The binder covers a mostly helical surface on the core-binding domain of Pseudomonas aeruginosa XerC, a tyrosine recombinase. Leucines, a valine and an alanine give this surface a hydrophobic floor, with several arginines alongside. Every structure and binding outcome described here comes from computational prediction rather than measurement.

Target sequence: MRADLDAFLEHLRSERQVSAHTLDGYRRDLLKILALAEKAGLSDWNALDTRSLRTFVARLHQQGQSSRSLARLLSATRGLYQYLL

Starting minibinder, 74 residues: MSSLSKKELIEAINELQDKFDVKALLKTWIRFKKKYGSEEKAKEALKRELESQGILGKDYEPLFEELEKKRRKR

This is the structural model for those sequences.
């Protein structure tokens, strides 16, 4: 899972001209999803389904992530899956 | 992952994002509508704000419609 995350961020850096600030934000956001997925016993991004996604986002919100931060996290997650699939 | 599973996941992401965008931006939308004096300029300013925060690659018109609906309801 981590290797795919790193490949996606490198793709954004090298081919999409995304700012360093946005890349840092995306990295932090995707690491949060990765940590929750690993804690839930997932080992592949393909194993994450819509139920798990909703649960992870709800947990992050409950833990104090702002709506603005979660909106960016969701943009990063969409980009990751478009890149992988 | 099948193309159906990918489509379902992307749709769920879009639905969640619209929910959090509305929560995050309602005060900003109200402020921009007052500041710029035209809806077109306010929309453009909001698009730039979203892009600066890394909220990229989406159709903004459904978001604008929901924000205006919430603003009028206040």
């Amino acid at each position: 899972m981590r290797a795919d995350l790193d490949a996606f961020l490198e793709h954004l850096r090298s081919e999409r001209q995304v700012s360093a600030h946005t890349l840092d934000g995306y990295r932090r956001d995707l690491l949060k999803i990765l940590a929750l997925a690993e804690k839930a016993g997932l080992s592949d991004w393909n194993a994450l389904d819509t139920r798990s996604l909703r649960t992870f986002v709800a947990r992050l919100h409950q833990q104090g992530q702002s709506s603005r931060s979660l909106a960016r996290l969701l943009s990063a997650t969409r980009g990751l899956y478009q890149y992988l699939l | 992952m099948s193309s159906l599973s990918k489509k379902e996941l992307i749709e769920a992401i879009n639905e969640l994002q619209d929910k959090f965008d509305v929560k995050a931006l309602l005060k900003t939308w109200i402020r921009f509508k007052k500041k710029y004096g035209s809806e077109e300029k306010a929309k453009e300013a909001l698009k730039r704000e979203l892009e600066s925060q890394g909220i990229l690659g989406k159709d903004y018109e459904p978001l604008f419609e929901e924000l205006e609906k919430k603003r009028r309801k206040r």

The binder's first helix lays L9, I13, L16 and F20 along the floor, which includes target L53, V57, L70 and L74. Binder N14 and Q17 hydrogen-bond to target R78, and the loop after the second helix reaches target Y26 and R78 through its backbone. Each design edits the current lead, meaning the best design so far, beginning with this sequence.

## Design 1: K6Q+G57R

K6Q+G57R yields a binder predicted to grip the target far less firmly than the current lead. Binder K6, in the first helix, lies against target L85 and hydrogen-bonds to its backbone, while loop residue G57 grazes target R78. The variant cannot be placed reliably on the target. An arginine near R78 could be repelled, but either edit may be responsible.

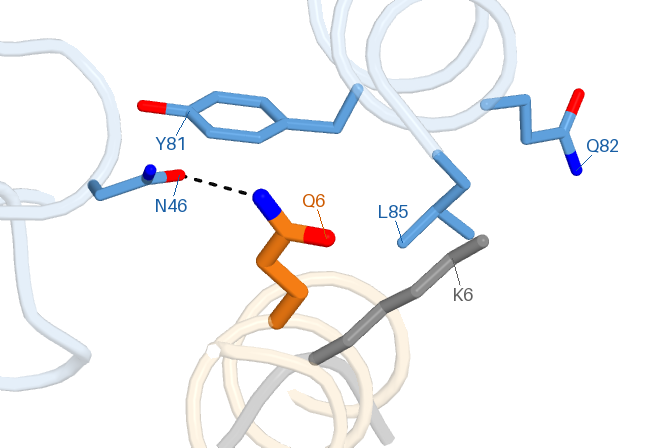
K6Q, with the old side chain in gray, the new one in orange, and target N46, Y81, Q82 and L85 in blue. In every panel, a dashed line is a polar contact in that particular model; the description keeps to bonds found in a majority of the models.

## Design 2: N14W+F20G

The thing to know about N14W+F20G is that it greatly weakens the predicted interaction. Binder N14 hydrogen-bonds to target R78, and F20 covers target V57, H61, S67, L70 and L74. No dependable complex emerges after the edits. Glycine presumably leaves that patch bare, and tryptophan may crowd R78, though the two effects cannot be separated.

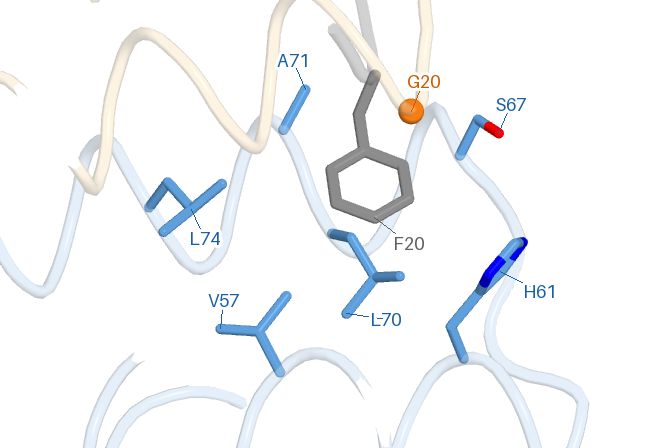
F20G, overlaid on the earlier pose, with target V57, H61, S67, L70, A71 and L74.

## Design 3: G57D

With G57D, the design is predicted to be a poorer binder than the current lead. Binder G57 only brushes target R78, and the variant's placement is uncertain. Aspartate might seem a natural partner for arginine, so the loss suggests that this loop needs glycine's small size or backbone freedom more than a complementary charge.

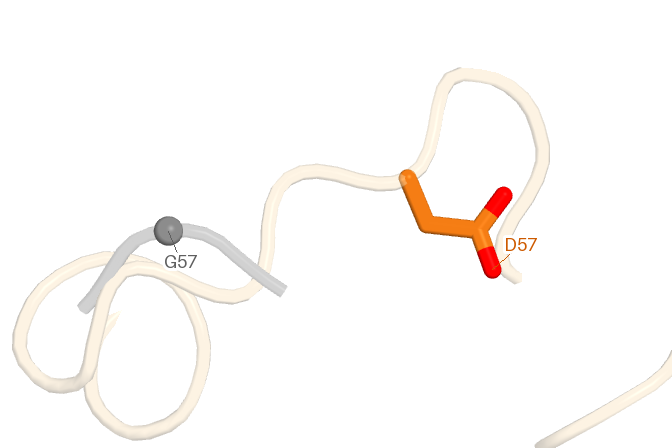
G57D, overlaid on the earlier pose, with no target residue near enough to draw.

## Design 4: Q17N

Q17N is affinity-neutral in the prediction and is not kept. Binder Q17 hydrogen-bonds to target S75, R78 and the backbone of A71, and rests against A71 and L74. The shorter asparagine gives up the S75 bond and the A71 packing but retains the rest, which appears sufficient.

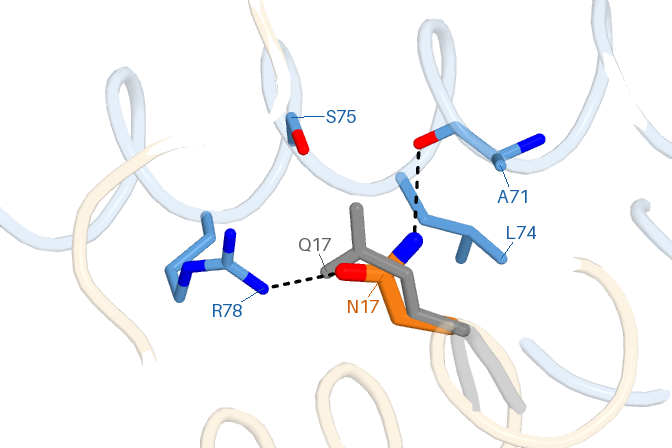
Q17N beside target A71, L74, S75 and R78.

## Design 5: K58S

K58S gives a binder expected to hold the target much less firmly than the current lead. Binder K58 sits in the loop, in only marginal contact with target R78, and the serine variant has no trustworthy bound arrangement. So faint a contact does not explain so large a loss.

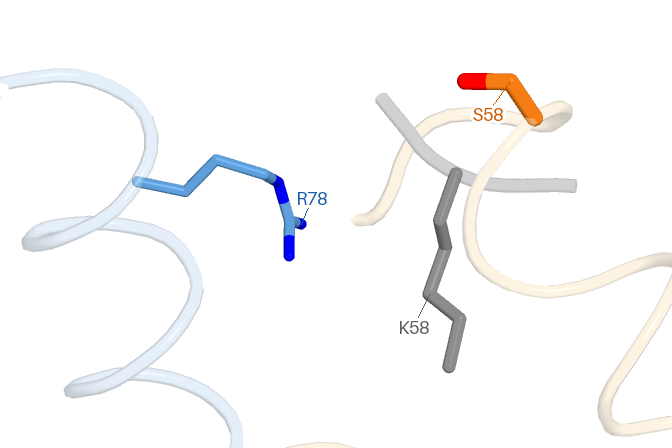
K58S, overlaid on the earlier pose, near target R78.

## Design 6: L9F

The point about L9F is that it leaves the modelled interaction about as strong as before. Binder L9 nestles against target T50, L53 and Y81. Phenylalanine keeps these neighbors and also reaches target L48 and D49. There seems to be room for a ring but no reward for it, and L9 stays.

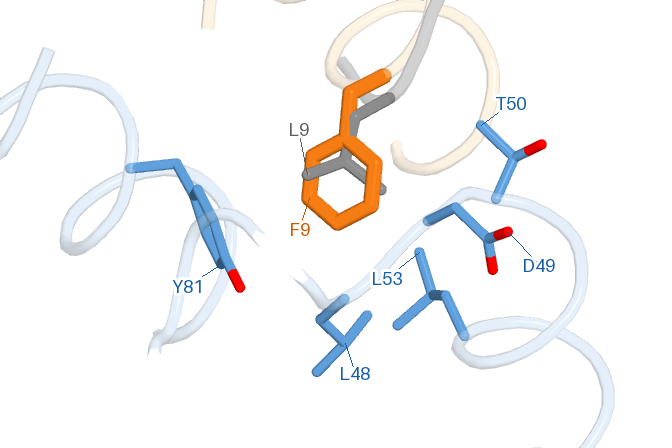
L9F among target L48, D49, T50, L53 and Y81.

## Design 7: E15K+L16E

With E15K+L16E, predicted binding is on par with the current lead. Binder E15 forms a salt bridge with target R54, whereas K15 finds no lasting partner. Binder L16 touches target L53, R54, V57 and L74, while E16 retains only R54 and L74. Binder L9 also gains target L48. The new glutamate's negative charge near R54 may offset the losses. Neither edit is kept.

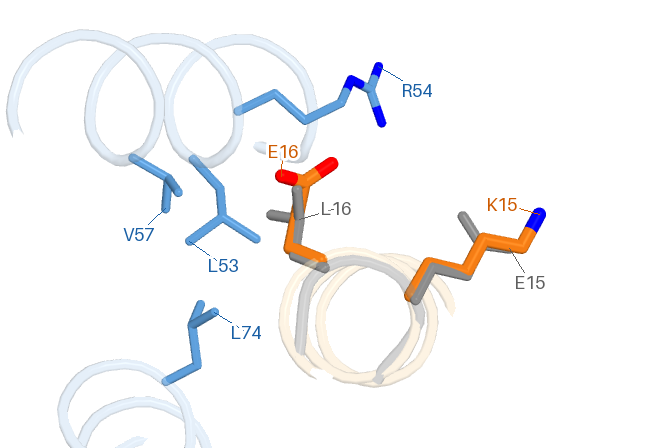
E15K+L16E beside target L53, R54, V57 and L74.

## Design 8: K23L

K23L is computed to be affinity-reducing. Binder K23 lies in the first helix at the rim of the interface, just skimming target H61 and S67. With leucine there, no convincing complex is found, and those slight contacts offer no clear reason.

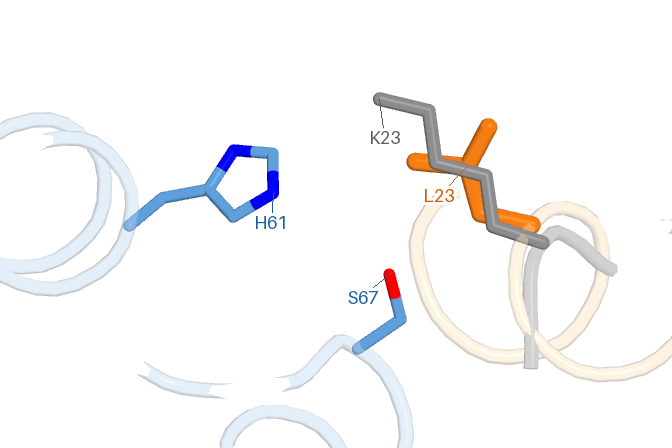
K23L near target H61 and S67.

## Design 9: L16V

L16V yields a binder with a looser predicted grip than the current lead. Leucine spans target L53, R54, V57 and L74, but the valine variant cannot be positioned with confidence. Since glutamate is tolerated here alongside E15K, hydrophobicity alone is an unlikely explanation. Valine is shorter than both and branches next to the backbone, which may cost reach and helix stability.

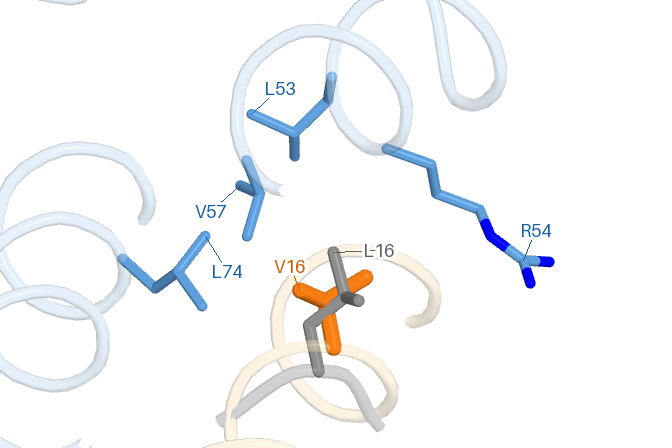
L16V facing target L53, R54, V57 and L74.

## Design 10: A24Y+L25G

What matters about A24Y+L25G is that it strengthens the predicted interaction, and both edits enter the current lead. Binder Y24 meets target S67 and R68, as alanine does, while G25 loses leucine's glancing contact with R68. Binder F20 gains target A71, and hydrogen bonds disappear from binder Q17 to the A71 backbone and from binder Q53 to R68. Tyrosine may cover the arginine better, but neither edit is tested alone.

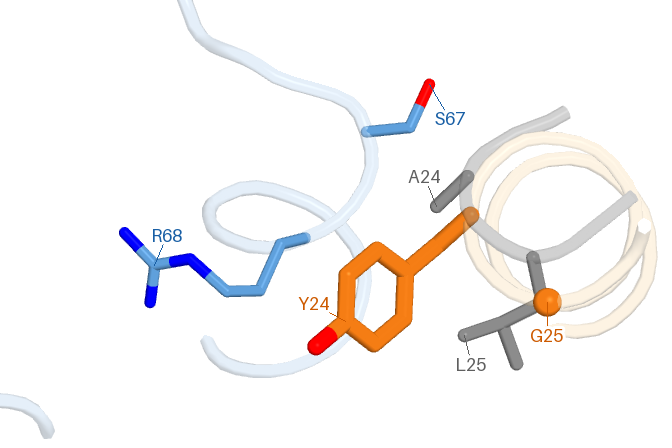
A24Y+L25G beside target S67 and R68.

## Design 11: I13R

I13R is expected to make a far poorer binder than the current lead. Binder I13 fits among target L53, L74, T77 and R78. Arginine still touches L53 and R78 and hydrogen-bonds to the L74 backbone, but it brings a positive charge close to R78. Binder I10 and N14 lose their contacts with R78, and binder Q17 loses its packing against target A71. Repulsion probably unsettles this whole cluster.

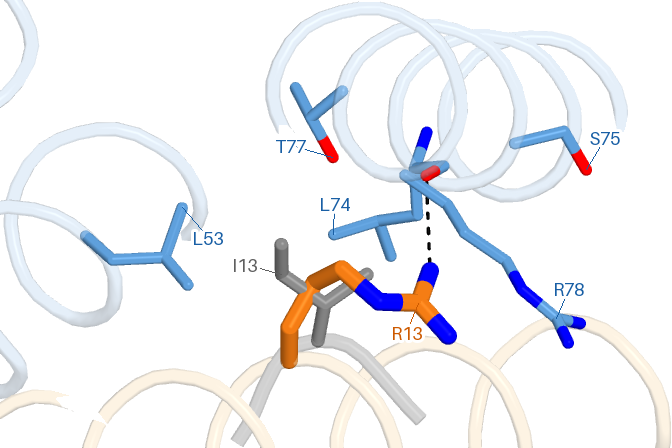
I13R among target L53, L74, S75, T77 and R78.

## Design 12: I55G

The prediction marks I55G as affinity-reducing. From the binder's loop, I55 leans on target A71 and R72, whereas glycine merely grazes target Y26 and S75. Binder L56 and K58 pick up target Y26 and R78, respectively, but binder Q17 loses its bond to S75 and Y24 leaves target S67. The isoleucine likely helps seat the loop.

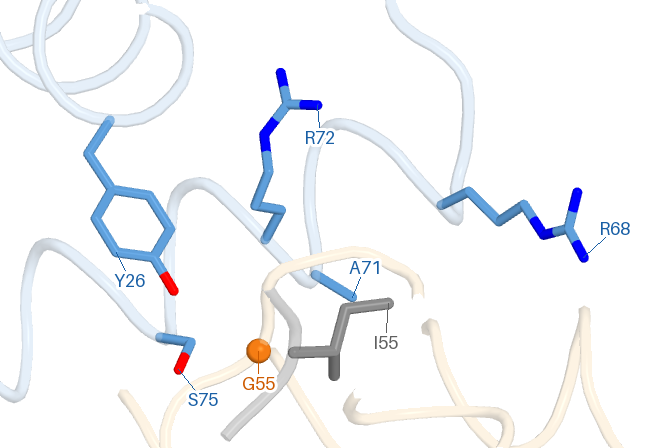
I55G with target Y26, R68, A71, R72 and S75.

## Design 13: I10T+G57Q

I10T+G57Q produces a binder modelled to grip far less firmly than the current lead. In that lead, binder I10 lies against target R78, and the G57 backbone hydrogen-bonds to the same arginine. The variant has no reliable placement. The loss fits a preference for glycine at 57, although the smaller, more polar threonine may contribute.

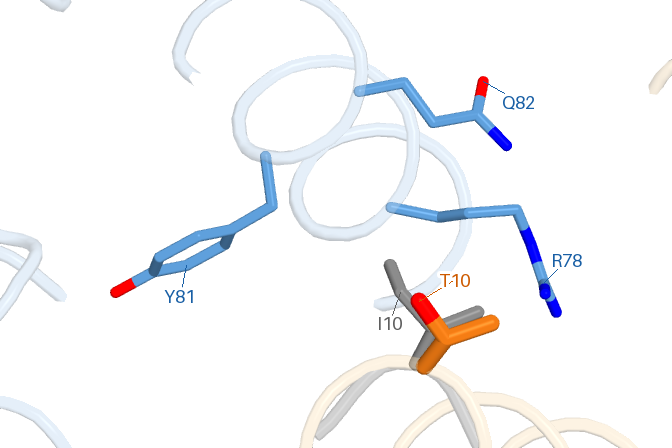
I10T near target R78, Y81 and Q82.

## Design 14: I13S

The thing to know about I13S is that it weakens the computed interaction. Serine keeps target R78 but loses isoleucine's contacts with L53, L74 and T77, and binder L16 parts from target V57. New contacts from binder K6 to target L84 and binder L9 to target D49 do not compensate. Together with I13R, this suggests that position 13 needs hydrophobic bulk.

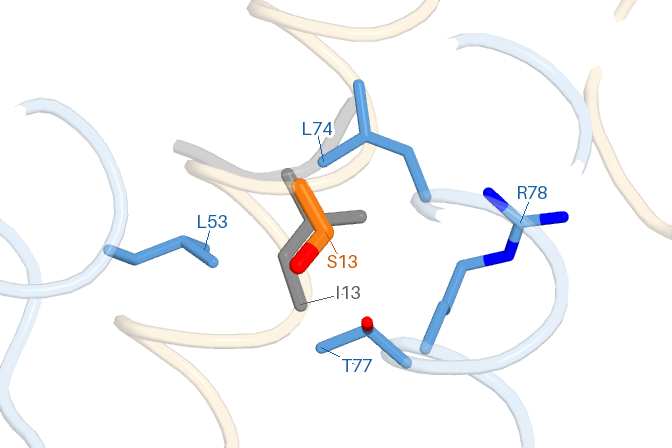
I13S facing target L53, L74, T77 and R78.

## Design 15: D18R

With D18R, the design is predicted to bind better and becomes the current lead. Neither aspartate nor arginine at this first-helix position makes a persistent contact with the target, so the contacts do not explain the gain. An effect on charge interactions within the binder is one possibility.

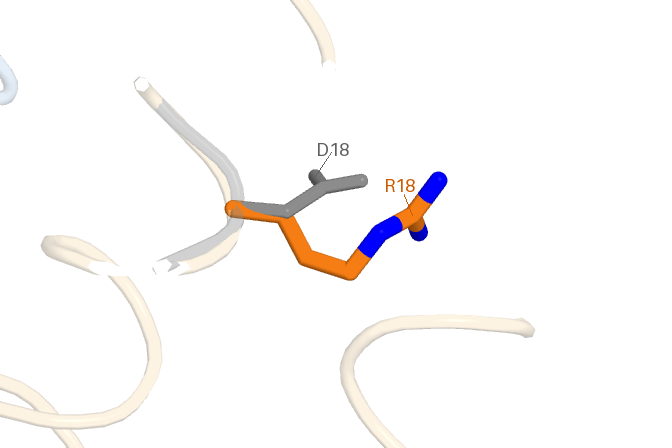
D18R, with no target residue close enough to show.

## Design 16: K58V

K58V is affinity-enhancing in the prediction and is carried forward. At this stage, neither lysine nor valine steadily touches the target. Binder Q17 trades packing against target A71 for a hydrogen bond to its backbone, and binder M1 loses target Y81. Because serine at 58 fares badly in the starting design, simply removing the charge is an unlikely cause. Valine may favor a useful loop shape.

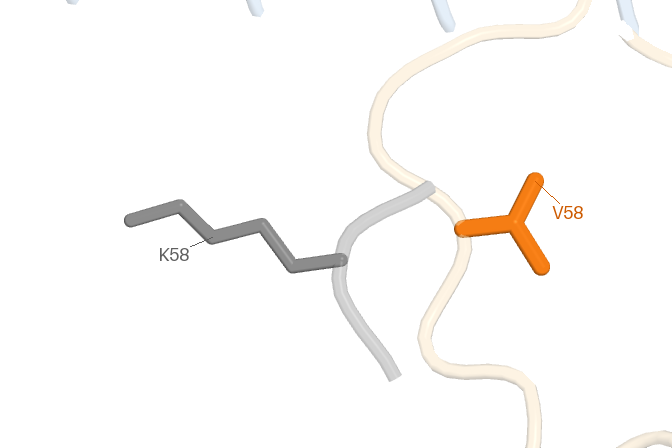
K58V, with the old binder overlaid on the new pose and no target residue near enough to draw.

## Design 17: F20I

F20I yields a binder expected to hold the target less firmly than the current lead. Isoleucine retains target S67, L70 and A71 but misses V57, H61 and L74. Binder L9 gains target L48, and binder Q17 bonds to the target S75 backbone, without making up the difference. The broad aromatic ring seems better able to span this patch.

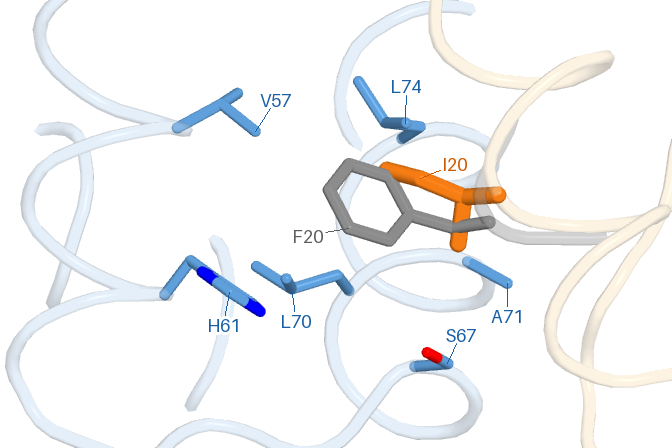
F20I with target V57, H61, S67, L70, A71 and L74.

## Design 18: D21L

The point about D21L is that it strengthens the modelled interaction, so it joins the current lead. Binder D21 scarcely reaches target A71, whereas leucine settles against it. Binder Q17 regains packing with A71 as F20 gives it up, and Y24 loses target S67. A nonpolar side chain plausibly suits alanine's methyl group better than a carboxylate, which is costly to shield from water.

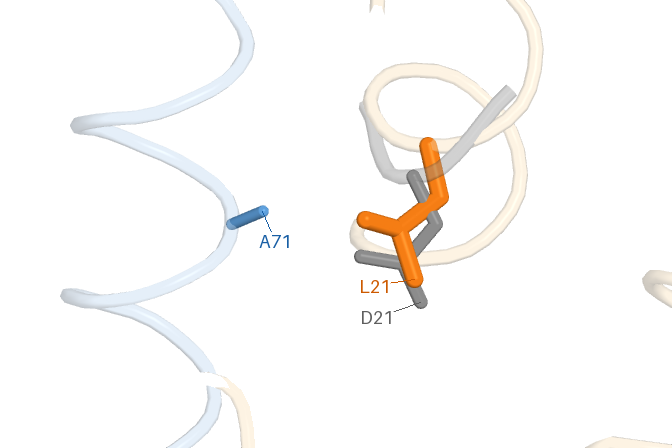
D21L beside target A71.

## Design 19: A12Y

With A12Y, expected binding is on par with the current lead, and the edit is not kept. Binder A12 touches target T50, and tyrosine extends to L53 and R54 as well, while binder L9 gains target L48. However, binder E15 loses its salt bridge to R54, and L16 loses L53 and R54. The ring appears mainly to replace contacts that its neighbors already supply.

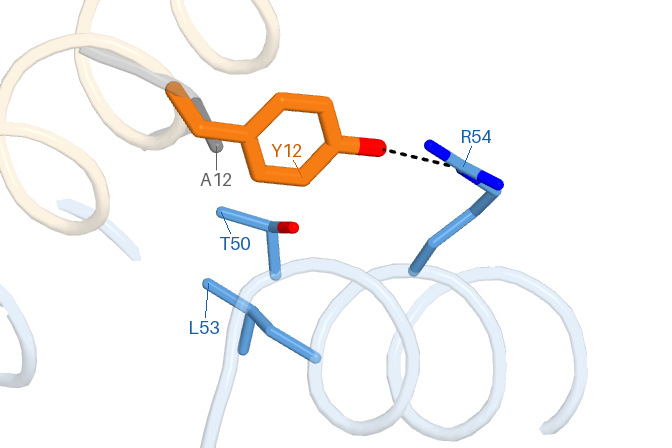
A12Y beside target T50, L53 and R54.

## What this target wants

The best design is design 18, which carries D18R+D21L+A24Y+L25G+K58V and is predicted to bind far better than the start.

Its sequence: MSSLSKKELIEAINELQRKFLVKYGLKTWIRFKKKYGSEEKAKEALKRELESQGILGVDYEPLFEELEKKRRKR

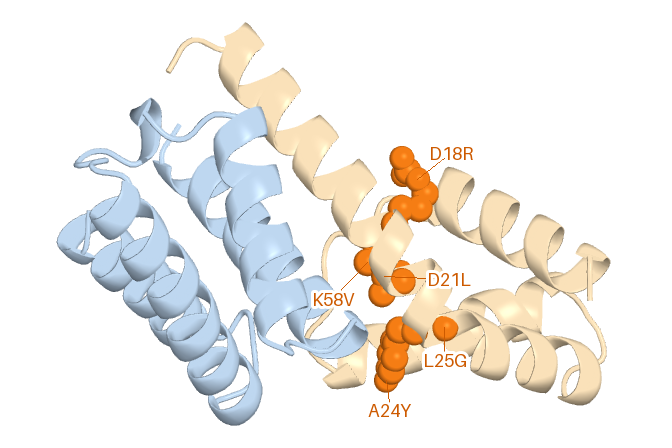
The whole final complex, with the target in pale blue, the binder in pale orange, and side chains that differ from the start as orange spheres.

The predictions favor a helix that presents hydrophobic side chains of the right reach: isoleucine at binder position 13 against target L53 and L74, phenylalanine at 20 across target V57, H61 and L70, and leucine at 21 on target A71. Target R78 is held by the amides of binder N14 and Q17 and by the backbone of L56 and G57. In that binder loop, the predictions favor isoleucine at 55, glycine at 57 and valine at 58. They also favor arginine at 18, which makes no steady target contact, and Y24 with G25 as a pair.

Extra aromatic bulk at binder positions 9 or 12 brings no predicted benefit, and asparagine can stand in at 17. The predictions argue against a small polar residue at 13 and especially against arginine there, close to target R78. They also disfavor shorter, branched side chains at 16 and 20, leucine at 23, serine at 58, stripping the side chain from 55, and replacing the glycine at 57.